Researcher: An aspartate on a helix of the cell division protein ZapC, from Paraglaciecola, hydrogen-bonds to both chains of this antibody Fv. Numbering is sequential along each chain.

Target: MSDWYWFSENRQLMLSMGEEWQCTTAYGQQQIIDLPKSQQLFNLSDMECYLLLAEHLVASGGQFSDAQLTHILINATAATMFHKPVSPKSWFLDEIESFGFHHRLARVVNKFNTGVVLVLTDEHNLATCMLISSKLQLNENKFLRQFDLIKLAKNRLEPLLAETSSQLTA

Starting Fv: VH: QVQLVQSGAEVKKPGASVKVSCKAFGYTFIYSPIHWVRQAPGQGLEWVGWILPKLGYARYAQKFQGRVTMTRDTSISTAYMELSRLRSDDTAVYYCARGSSPSLFFLGAYWGQGTMVTVSS VL: DIQMTQSPSSVSASVGDRVTIACQASQSISSSLNWYQQRPGKAPQLLIYKASRLQSGVPSRFSGSGSGTDFTLTINSLQPEDFATYYCQQNNLLPLTFGGGTKLEIK

Here is the predicted structure of the unmutated complex.
Amino acid sequence: MSDWYWFSENRQLMLSMGEEWQCTTAYGQQQIIDLPKSQQLFNLSDMECYLLLAEHLVASGGQFSDAQLTHILINATAATMFHKPVSPKSWFLDEIESFGFHHRLARVVNKFNTGVVLVLTDEHNLATCMLISSKLQLNENKFLRQFDLIKLAKNRLEPLLAETSSQLTA
Amino acid sequence: QVQLVQSGAEVKKPGASVKVSCKAFGYTFIYSPIHWVRQAPGQGLEWVGWILPKLGYARYAQKFQGRVTMTRDTSISTAYMELSRLRSDDTAVYYCARGSSPSLFFLGAYWGQGTMVTVSS
Amino acid sequence: DIQMTQSPSSVSASVGDRVTIACQASQSISSSLNWYQQRPGKAPQLLIYKASRLQSGVPSRFSGSGSGTDFTLTINSLQPEDFATYYCQQNNLLPLTFGGGTKLEIK
């Protein structure tokens, strides 16, 4: 872990993961508060976030490959540490009667489709979530791509049970 | 120098339980899972399960579900595997191993020396 | 669960020989495959990770290749210390699973 660092390339946030590994995050200059101007160490706070989210993903019972864990965790850590605040957009999704999340995972639903989100932050009645399924149609003209953020009232989140976690995609 | 040191050999009767320890040295214990893998005499390797030490979540191979419990004590950098209702076919060497794949979580180079558990009437 | 089929189960060879061991996964594991060497009474020792990457301290006579479902470990110019059992292990999805092993014996 001692040689992991954040950097920027072509206005995208990147993580170097040692000698030969690097990952391009989903976030560029428009989404990030301050892109690193040079190498920025993956510090203790980054590692705390990474490990906490990893333990939740693993505990969920979902079947994640090593590559899926890597991409989800790096993007979730990057979003938590660097992403600009997003505005609430609950009206795109249906209300859930028995709402909540399980190991920071939840399903979201509207008339077009369903998606799976990872809860990054948990406020009083709002949660900032990252889409971990491949695409979420919001309406006829708008959609979220994998790793896009959406801030939601918690009554839009349906707990994702262990049996259904196998439907998750990278 | 990463090192995993396991507790000594155990001899048990059928129906008993065994608890094997694995003490970690040379790295920050909570940053990597501990996997448990066993090997019956003259046979291959079989994954038993793992524990993620920060929050203590564990996951087990289906055949051990209900008989194995994995725990840890972060204050002494030690992981534990307890196997209950022992049978003669649980006779094996039990290894702990540190996660070190690209995600940091799957198997790599760092294994304990093994603990022989013998179950005989 | 991903099944790992390893062949041959044993091979007799002489010092200096070239030995090839095959490993096949029941579904794609991309390049997430480890090879281990195990001597009697010892823990497995990692030789190759990510299908083809040589672990630090491992002699260059060991090499790995393959991706997807078919993988190969090759030992060029076999040395006396190479007589051991070799295991492949898929490192892609839980539960992690191992091949049945290949015992390399002196001829």
């Amino acid at each position: 872990m001692s040689d992991w660092y954040w950097f920027s390339e072509n206005r995208q946030l990147m993580l170097s993961m040692g000698e030969e590994w690097q990952c391009t995050t989903a976030y560029g200059q428009q989404q990030i508060i301050d892109l690193p101007k040079s190498q920025q160490l993956f510090n203790l706070s980054d590692m705390e976030c990474y490990l906490l989210l990893a333990e939740h993903l693993v505990a969920s019972g979902g079947q994640f490959s090593d590559a899926q864990l890597t991409h989800i965790l790096i993007n979730a850590t990057a979003a938590t540490m660097f992403h600009k605040p997003v505005s609430p957009k609950s009206w795109f999704l249906d209300e859930i009667e028995s709402f909540g999340f399980h190991h920071r995972l939840a399903r979201v639903v509207n008339k077009f489709n369903t998606g799976v989100v990872l809860v990054l932050t948990d406020e009083h009645n709002l949660a900032t979530c990252m889409l971990i399924s491949s695409k979420l149609q919001l309406n006829e003209n708008k959609f979220l791509r994998q790793f896009d953020l959406i801030k939601l009232a918690k009554n839009r989140l349906e707990p994702l049970l262990a049996e259904t976690s196998s439907q998750l995609t990278a | 120098q990463v090192q995993l040191v396991q507790s000594g050999a155990e001899v048990k009767k059928p129906g008993a339980s065994v608890k094997v320890s694995c003490k970690a040295f040379g790295y920050t214990f909570i940053y990597s899972p501990i996997h448990w893998v066993r090997q019956a005499p003259g046979q291959g390797l079989e994954w038993v399960g793992w524990i993620l030490p920060k929050l203590g979540y564990a996951r087990y191979a289906q055949k051990f579900q209900g008989r194995v419990t994995m725990t840890r004590d972060t204050s002494i950098s030690t992981a534990y595997m307890e196997l209950s209702r022992l049978r003669s076919d649980d006779t094996a060497v039990y290894y702990c191993a540190r996660g070190s794949s690209p995600s940091l979580f799957f198997l790599g180079a760092y294994w304990g020396q093994g603990t022989m558990v013998t179950v005989s009437s | 669960d991903i099944q790992m089929t390893q062949s041959p189960s044993s091979v007799s060879a002489s010092v200096g020989d070239r030995v090839t061991i095959a490993c096949q996964a029941s579904q794609s594991i991309s390049s997430s495959l480890n090879w281990y060497q195990q001597r009697p009474g010892k823990a497995p020792q990692l030789l190759i990770y990510k299908a083809s990457r040589l672990q630090s301290g491992v002699p260059s006579r060991f090499s790995g290749s393959g991706s997807g479902t078919d993988f190969t470990l090759t030992i060029n110019s076999l040395q006396p210390e190479d007589f051991a059992t070799y295991y492949c292990q898929q490192n892609n999805l839980l539960p992690l699973t191992f091949g049945g092993g290949t015992k390399l014996e002196i001829k």

Modeller: That is ZapC Asp66. All structures and binding effects here are model predictions, with no experiment behind them.

Researcher: What comes of VH glycine 56 to arginine and serine 101 to histidine? The glycine grazes ZapC Glu55, and the serine hydrogen-bonds to Asp66.

Modeller: Predicted affinity falls sharply, so the starting design stays. No reliable pose emerges to show which mutation is responsible.

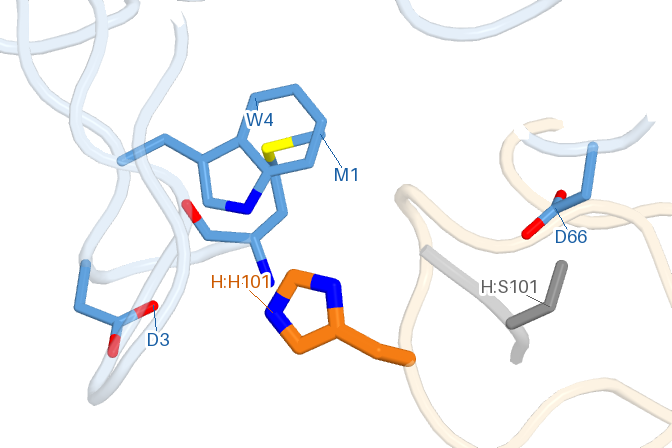
VH serine 101 to histidine is overlaid on the earlier pose near ZapC Trp4 and Asp66, with the old side chain gray, the new orange and target residues blue. These views use one predicted model apiece and draw its polar contacts as dashes; the text goes by what most predictions agree on, which may be fewer bonds.

Researcher: And VH tyrosine 31 to phenylalanine, serine 32 to histidine, leucine 55 to serine and proline 102 to phenylalanine? Respectively, these touch ZapC Met47 and Leu51, nothing steadily, Glu55, and Trp21.

Modeller: This mutant is predicted to bind far better and becomes the running best. The pose shifts: VH Phe102 lies against ZapC Trp4, Phe42 and Tyr50, its backbone hydrogen-bonding to Tyr50 and Thr70. VH Phe31 adds ZapC Leu44, and VH Ser55 hydrogen-bonds to ZapC Glu55. Burying a ring among aromatics plausibly helps, though no mutation is isolated.

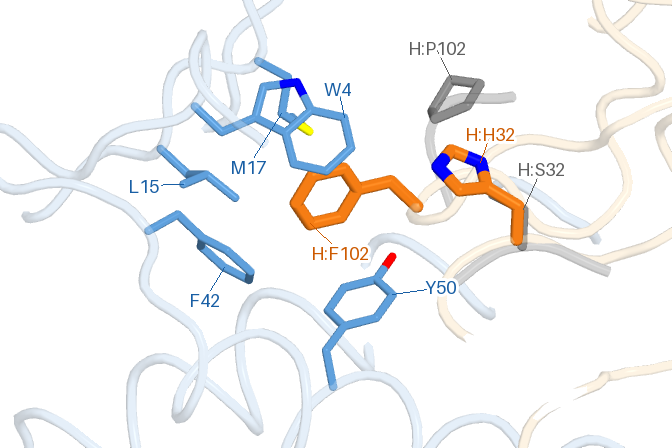
VH proline 102 to phenylalanine and serine 32 to histidine appear in the new pose, with ZapC Trp4, Phe42 and Tyr50.

Researcher: Take VH tyrosine 57 to valine, phenylalanine 102 to tryptophan, serine 103 to asparagine and leucine 104 to histidine. Tyr57 meets ZapC Val58 and Ala59, Phe102 meets those aromatics, and the others hydrogen-bond to ZapC Asp66.

Modeller: It ranks far worse and is dropped. Tryptophan might crowd the aromatic cluster, but without a dependable pose that is conjecture.

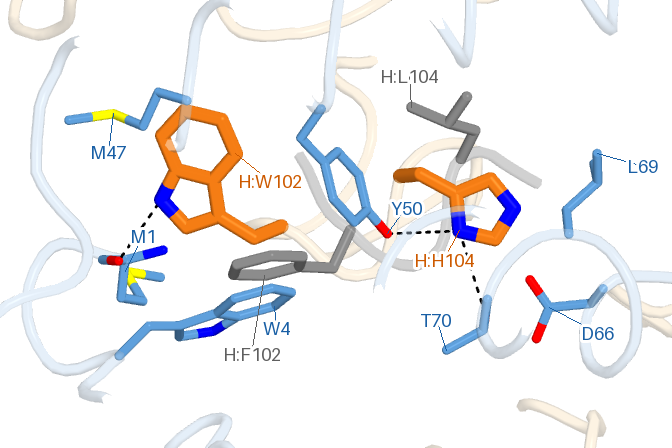
VH phenylalanine 102 to tryptophan and leucine 104 to histidine are shown with ZapC Trp4, Tyr50 and Asp66.

Researcher: What about VH serine 101 to proline and leucine 107 to proline, in CDR-H3? Ser101 now touches ZapC Met47; Leu107 has no steady partner.

Modeller: Predicted affinity rises, making this the running best. VH Pro101 contacts ZapC Trp4 and Met47 and takes over the backbone bond to Tyr50, while VH His32 also reaches Trp4. Either proline may stiffen the loop in a suitable shape.

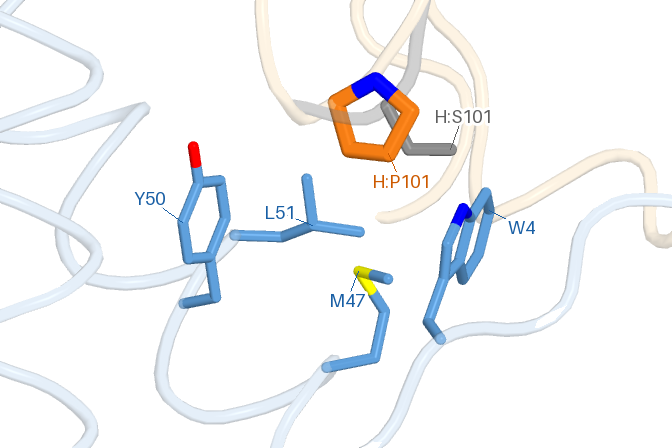
VH serine 101 to proline is drawn beside ZapC Trp4, Met47 and Tyr50.

Researcher: Suppose VH leucine 52 to phenylalanine, beside ZapC Glu55, accompanies VH proline 101 to serine, at the contacts you just described.

Modeller: The calculation strongly disfavors it, so proline stays. VH Phe52 adds ZapC Ala54, but VH Ser101 touches ZapC Met1 and Trp4, losing Met47 and Tyr50. A looser loop or the added bulk could be responsible.

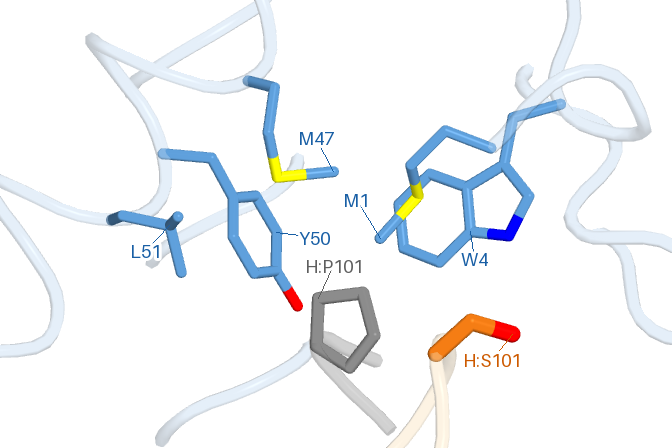
VH proline 101 to serine appears near ZapC Met1, Trp4 and Met47.

Researcher: How about VL tyrosine 49 to glycine and lysine 50 to valine? Both rest against ZapC Trp21.

Modeller: Predicted affinity is about the same, and neither is kept. VL Val50 retains the contact while Gly49 loses it, suggesting the framework tyrosine contributes little.

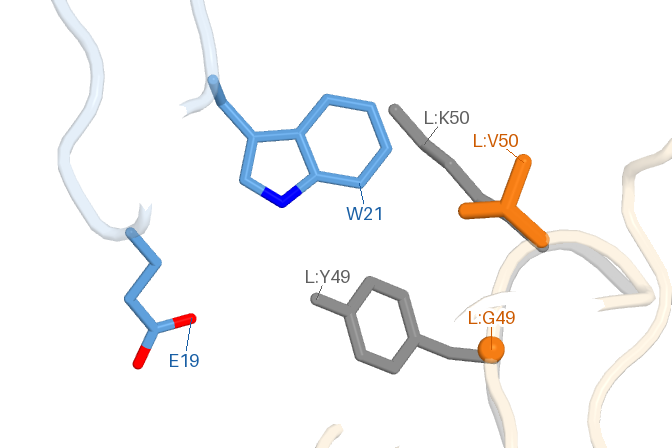
VL tyrosine 49 to glycine and lysine 50 to valine are shown with ZapC Glu19 and Trp21.

Researcher: And VH proline 101 to isoleucine with serine 103 to lysine? The proline contacts ZapC Trp4, Met47 and Tyr50; the serine bonds to Asp66.

Modeller: Predicted affinity is lower, and the running best stands. VH Ile101 adds ZapC Leu51, but VH Lys103 leaves Asp66 for ZapC Trp21. Extra packing may not repay a lost hydrogen bond and lost rigidity.

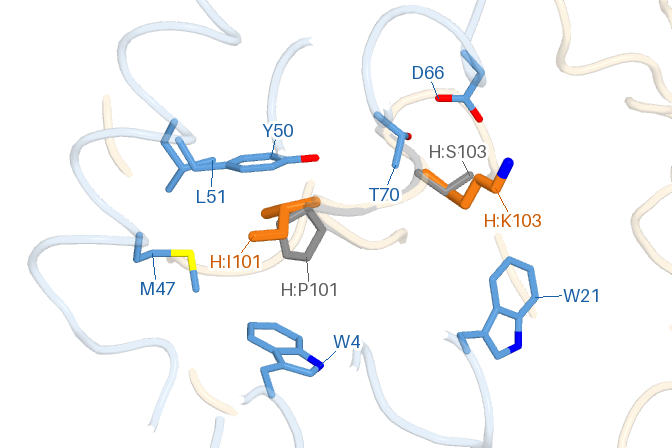
VH proline 101 to isoleucine and serine 103 to lysine appear with ZapC Trp21, Leu51 and Asp66.

Researcher: Consider VH isoleucine 30 to valine and VL arginine 53 to tyrosine. They only brush ZapC Leu51 and Trp21, respectively.

Modeller: The mutant ranks about level and is not adopted. VH Val30 stays peripheral, and VL Tyr53 settles against Trp21 without evident benefit.

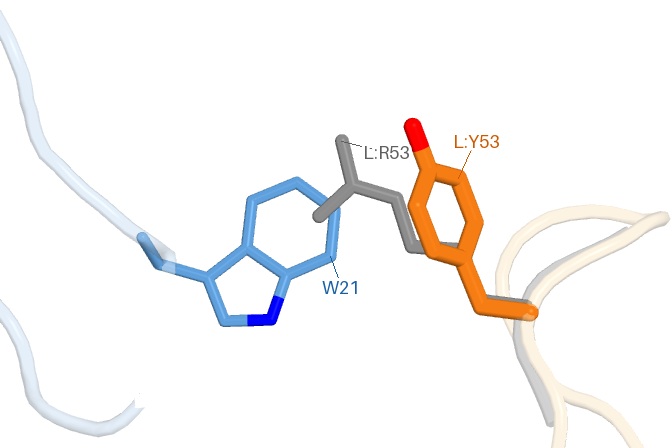
VL arginine 53 to tyrosine is drawn beside ZapC Trp21.

Researcher: What of VH leucine 52 to valine, serine 55 to aspartate and serine 103 to glycine, plus VL leucine 93 to phenylalanine? The first two contact ZapC Glu55, the others Asp66 and Ser65 respectively.

Modeller: It is predicted to bind far worse and is discarded. The pose is uncertain, but aspartate may repel Glu55, and glycine has no hydroxyl to offer Asp66.

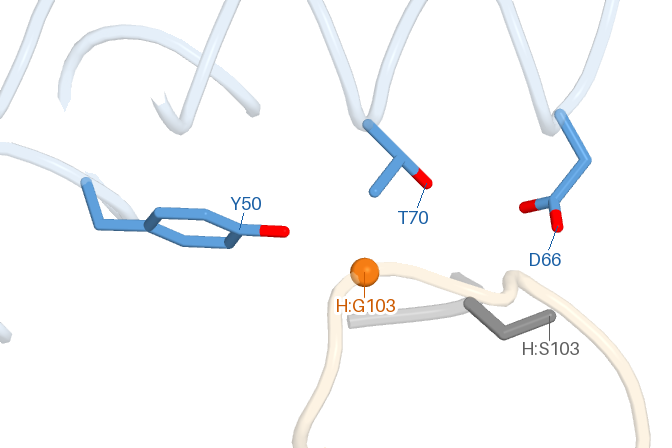
VH serine 103 to glycine is shown with ZapC Tyr50, Asp66 and Thr70.

Researcher: Then VH proline 101 to valine, at ZapC Trp4, Met47 and Tyr50, with VL asparagine 92 to leucine? That asparagine bonds backbone to backbone with ZapC Asp66.

Modeller: Predicted affinity falls steeply, so neither carries forward. No trustworthy pose is available to explain it.

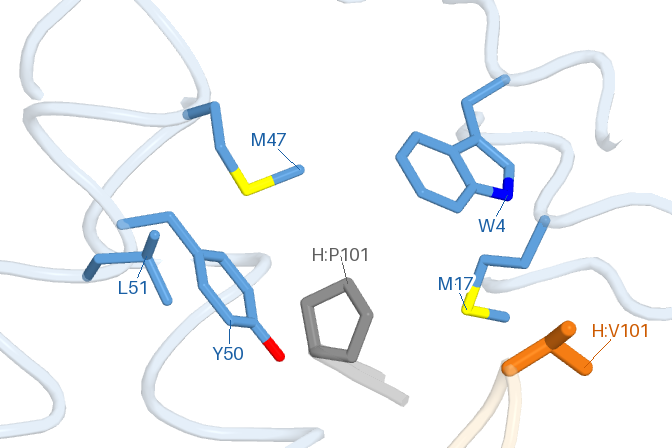
VH proline 101 to valine is overlaid on the earlier pose near ZapC Trp4, Met47 and Tyr50.

Researcher: How do VH phenylalanine 31 to tryptophan and VL leucine 93 to glutamate fare? The phenylalanine covers ZapC Leu44 and Met47, the leucine Ser65.

Modeller: Predicted affinity hardly moves, leaving the running best in place. VH Trp31 trades ZapC Leu44 for Trp4, and VL Glu93 has no steady contact. Both positions seem tolerant.

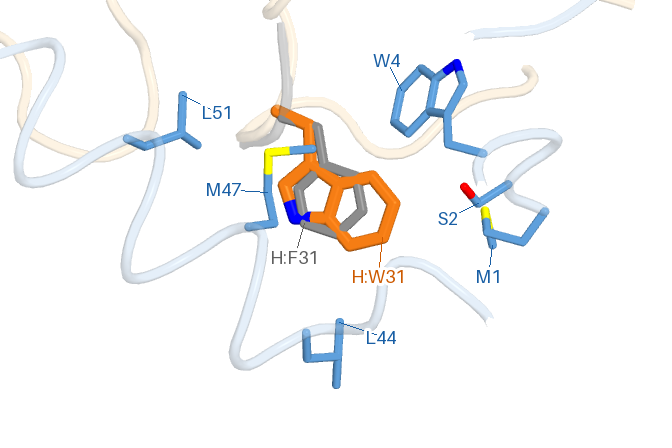
VH phenylalanine 31 to tryptophan appears with ZapC Trp4, Leu44 and Met47.

Researcher: Take VH phenylalanine 31 to tyrosine, serine 103 to glutamate, phenylalanine 106 to aspartate and alanine 109 to proline. Only the first two have steady partners: ZapC Leu44 and Met47, and Asp66.

Modeller: This ranks worse and is set aside. VH Tyr31 keeps its packing, but VH Glu103 and VL Asn91 make no hydrogen bond to ZapC Asp66. VH Glu103 and Asp106 both graze that aspartate, so charge repulsion is plausible.

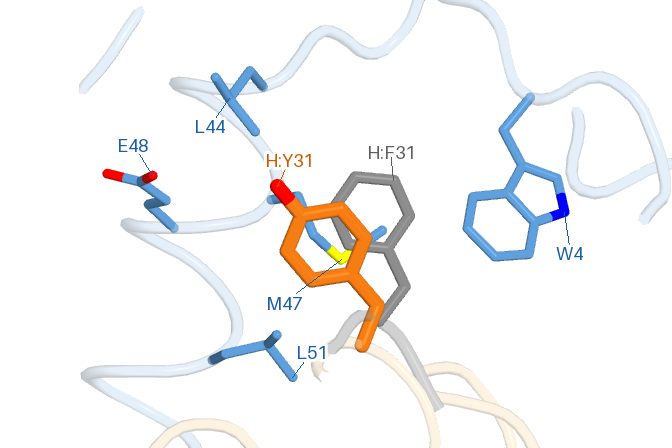
VH phenylalanine 31 to tyrosine is drawn near ZapC Leu44 and Met47.

Researcher: And VH phenylalanine 102 to isoleucine and serine 103 to asparagine, with VL tyrosine 49 to tryptophan and asparagine 91 to arginine? The phenylalanine now touches ZapC Leu15 and Met17 besides the aromatics, the tyrosine touches Trp21, and the others bond to Asp66.

Modeller: Predicted affinity is far lower, and none is kept. VL Arg91 gains a salt bridge to ZapC Asp66, and VL Trp49 adds Glu19. However, VH Ile102 misses ZapC Leu15 and Phe42, and VH Asn103 bonds to ZapC Thr70 instead of Asp66. Those losses probably outweigh the gains.

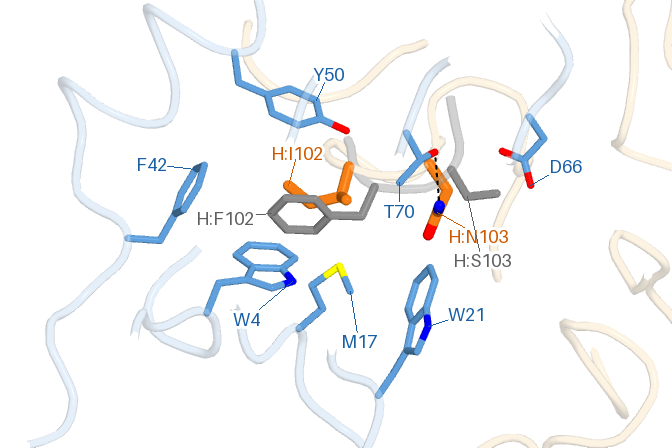
VH phenylalanine 102 to isoleucine and serine 103 to asparagine appear with ZapC Phe42, Asp66 and Thr70.

Researcher: What about VH serine 55 to leucine and phenylalanine 105 to leucine, with VL serine 32 to tyrosine and asparagine 92 to aspartate? In order, they contact ZapC Glu55, Asp66 and Leu69, nothing steadily, and Asp66.

Modeller: The calculation disfavors this mutant, so the running best holds. The backbone bonds to Asp66 survive, and VL Tyr32 reaches ZapC Asp66 and Ala67. Yet VH Leu105 loses ZapC Leu69, and VH Pro101 loses Met47. Poorer hydrophobic packing may be the cost.

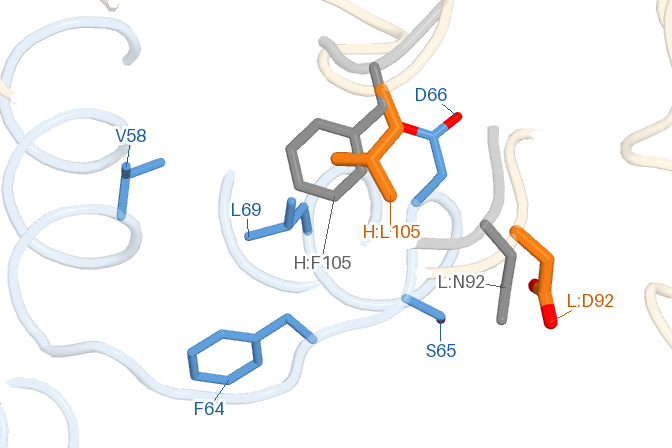
VH phenylalanine 105 to leucine and VL asparagine 92 to aspartate are shown with ZapC Asp66 and Leu69.

Researcher: Consider VH leucine 52 to methionine, serine 55 to aspartate, arginine 59 to leucine and phenylalanine 105 to serine. The first two meet ZapC Glu55, the arginine bonds to Val58's backbone, and the phenylalanine covers Asp66 and Leu69.

Modeller: It ranks far worse and is dropped. It cannot be placed reliably, though an acid facing Glu55 and the missing ring are reasonable suspects.

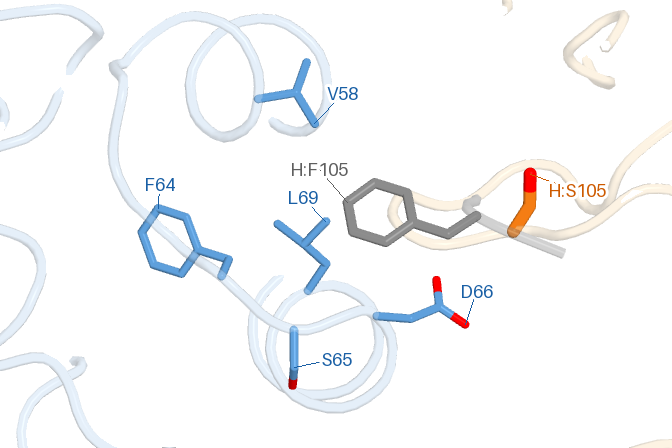
VH phenylalanine 105 to serine is overlaid on the earlier pose near ZapC Asp66 and Leu69.

Researcher: And VL lysine 50 to leucine with asparagine 91 to lysine? The former touches ZapC Trp21; the latter hydrogen-bonds to Asp66.

Modeller: Predicted affinity is essentially unchanged, and neither is retained. VL Lys91 forms a salt bridge with Asp66, while VL Leu50 loses Trp21. The effects may cancel, or both may be small.

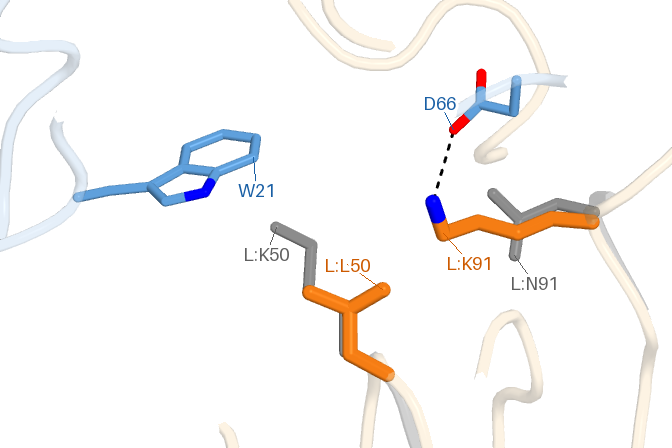
VL lysine 50 to leucine and asparagine 91 to lysine appear with ZapC Trp21 and Asp66.

Researcher: Which design is best overall?

Modeller: The one carrying VH Phe31, His32, Ser55, Pro101, Phe102 and Pro107, with VL unchanged. It is predicted to bind far better than the start.

Its sequence: VH: QVQLVQSGAEVKKPGASVKVSCKAFGYTFIFHPIHWVRQAPGQGLEWVGWILPKSGYARYAQKFQGRVTMTRDTSISTAYMELSRLRSDDTAVYYCARGSPFSLFFPGAYWGQGTMVTVSS VL: DIQMTQSPSSVSASVGDRVTIACQASQSISSSLNWYQQRPGKAPQLLIYKASRLQSGVPSRFSGSGSGTDFTLTINSLQPEDFATYYCQQNNLLPLTFGGGTKLEIK

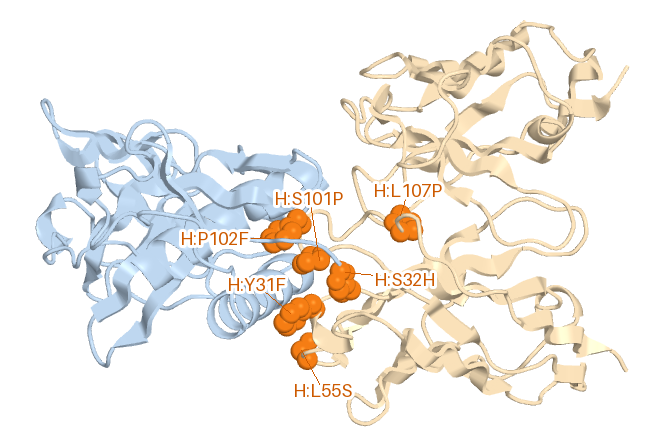
The final complex shows ZapC in pale blue and the Fv in pale orange, with mutated side chains as orange spheres.

Researcher: So what does ZapC want from a binder?

Modeller: The predictions favor an interface built on CDR-H3: proline at VH 101 against ZapC Trp4 and Met47, phenylalanine at VH 102 in the aromatic cluster, a small hydroxyl at VH 103 for ZapC Asp66, and phenylalanine at VH 105 over ZapC Leu69. Backbone bonds from VH 104, VH 105 and VL 92 also hold Asp66. Around that core, they favor an aromatic at VH 31 and serine at VH 55, while the VL contacts with ZapC Trp21 look tolerant.

They disfavor mutants that replace VH Ser103, resize VH Phe102 or put acids beside ZapC Glu55 or Asp66. Because the mutations always come in groups, each preference remains an inference.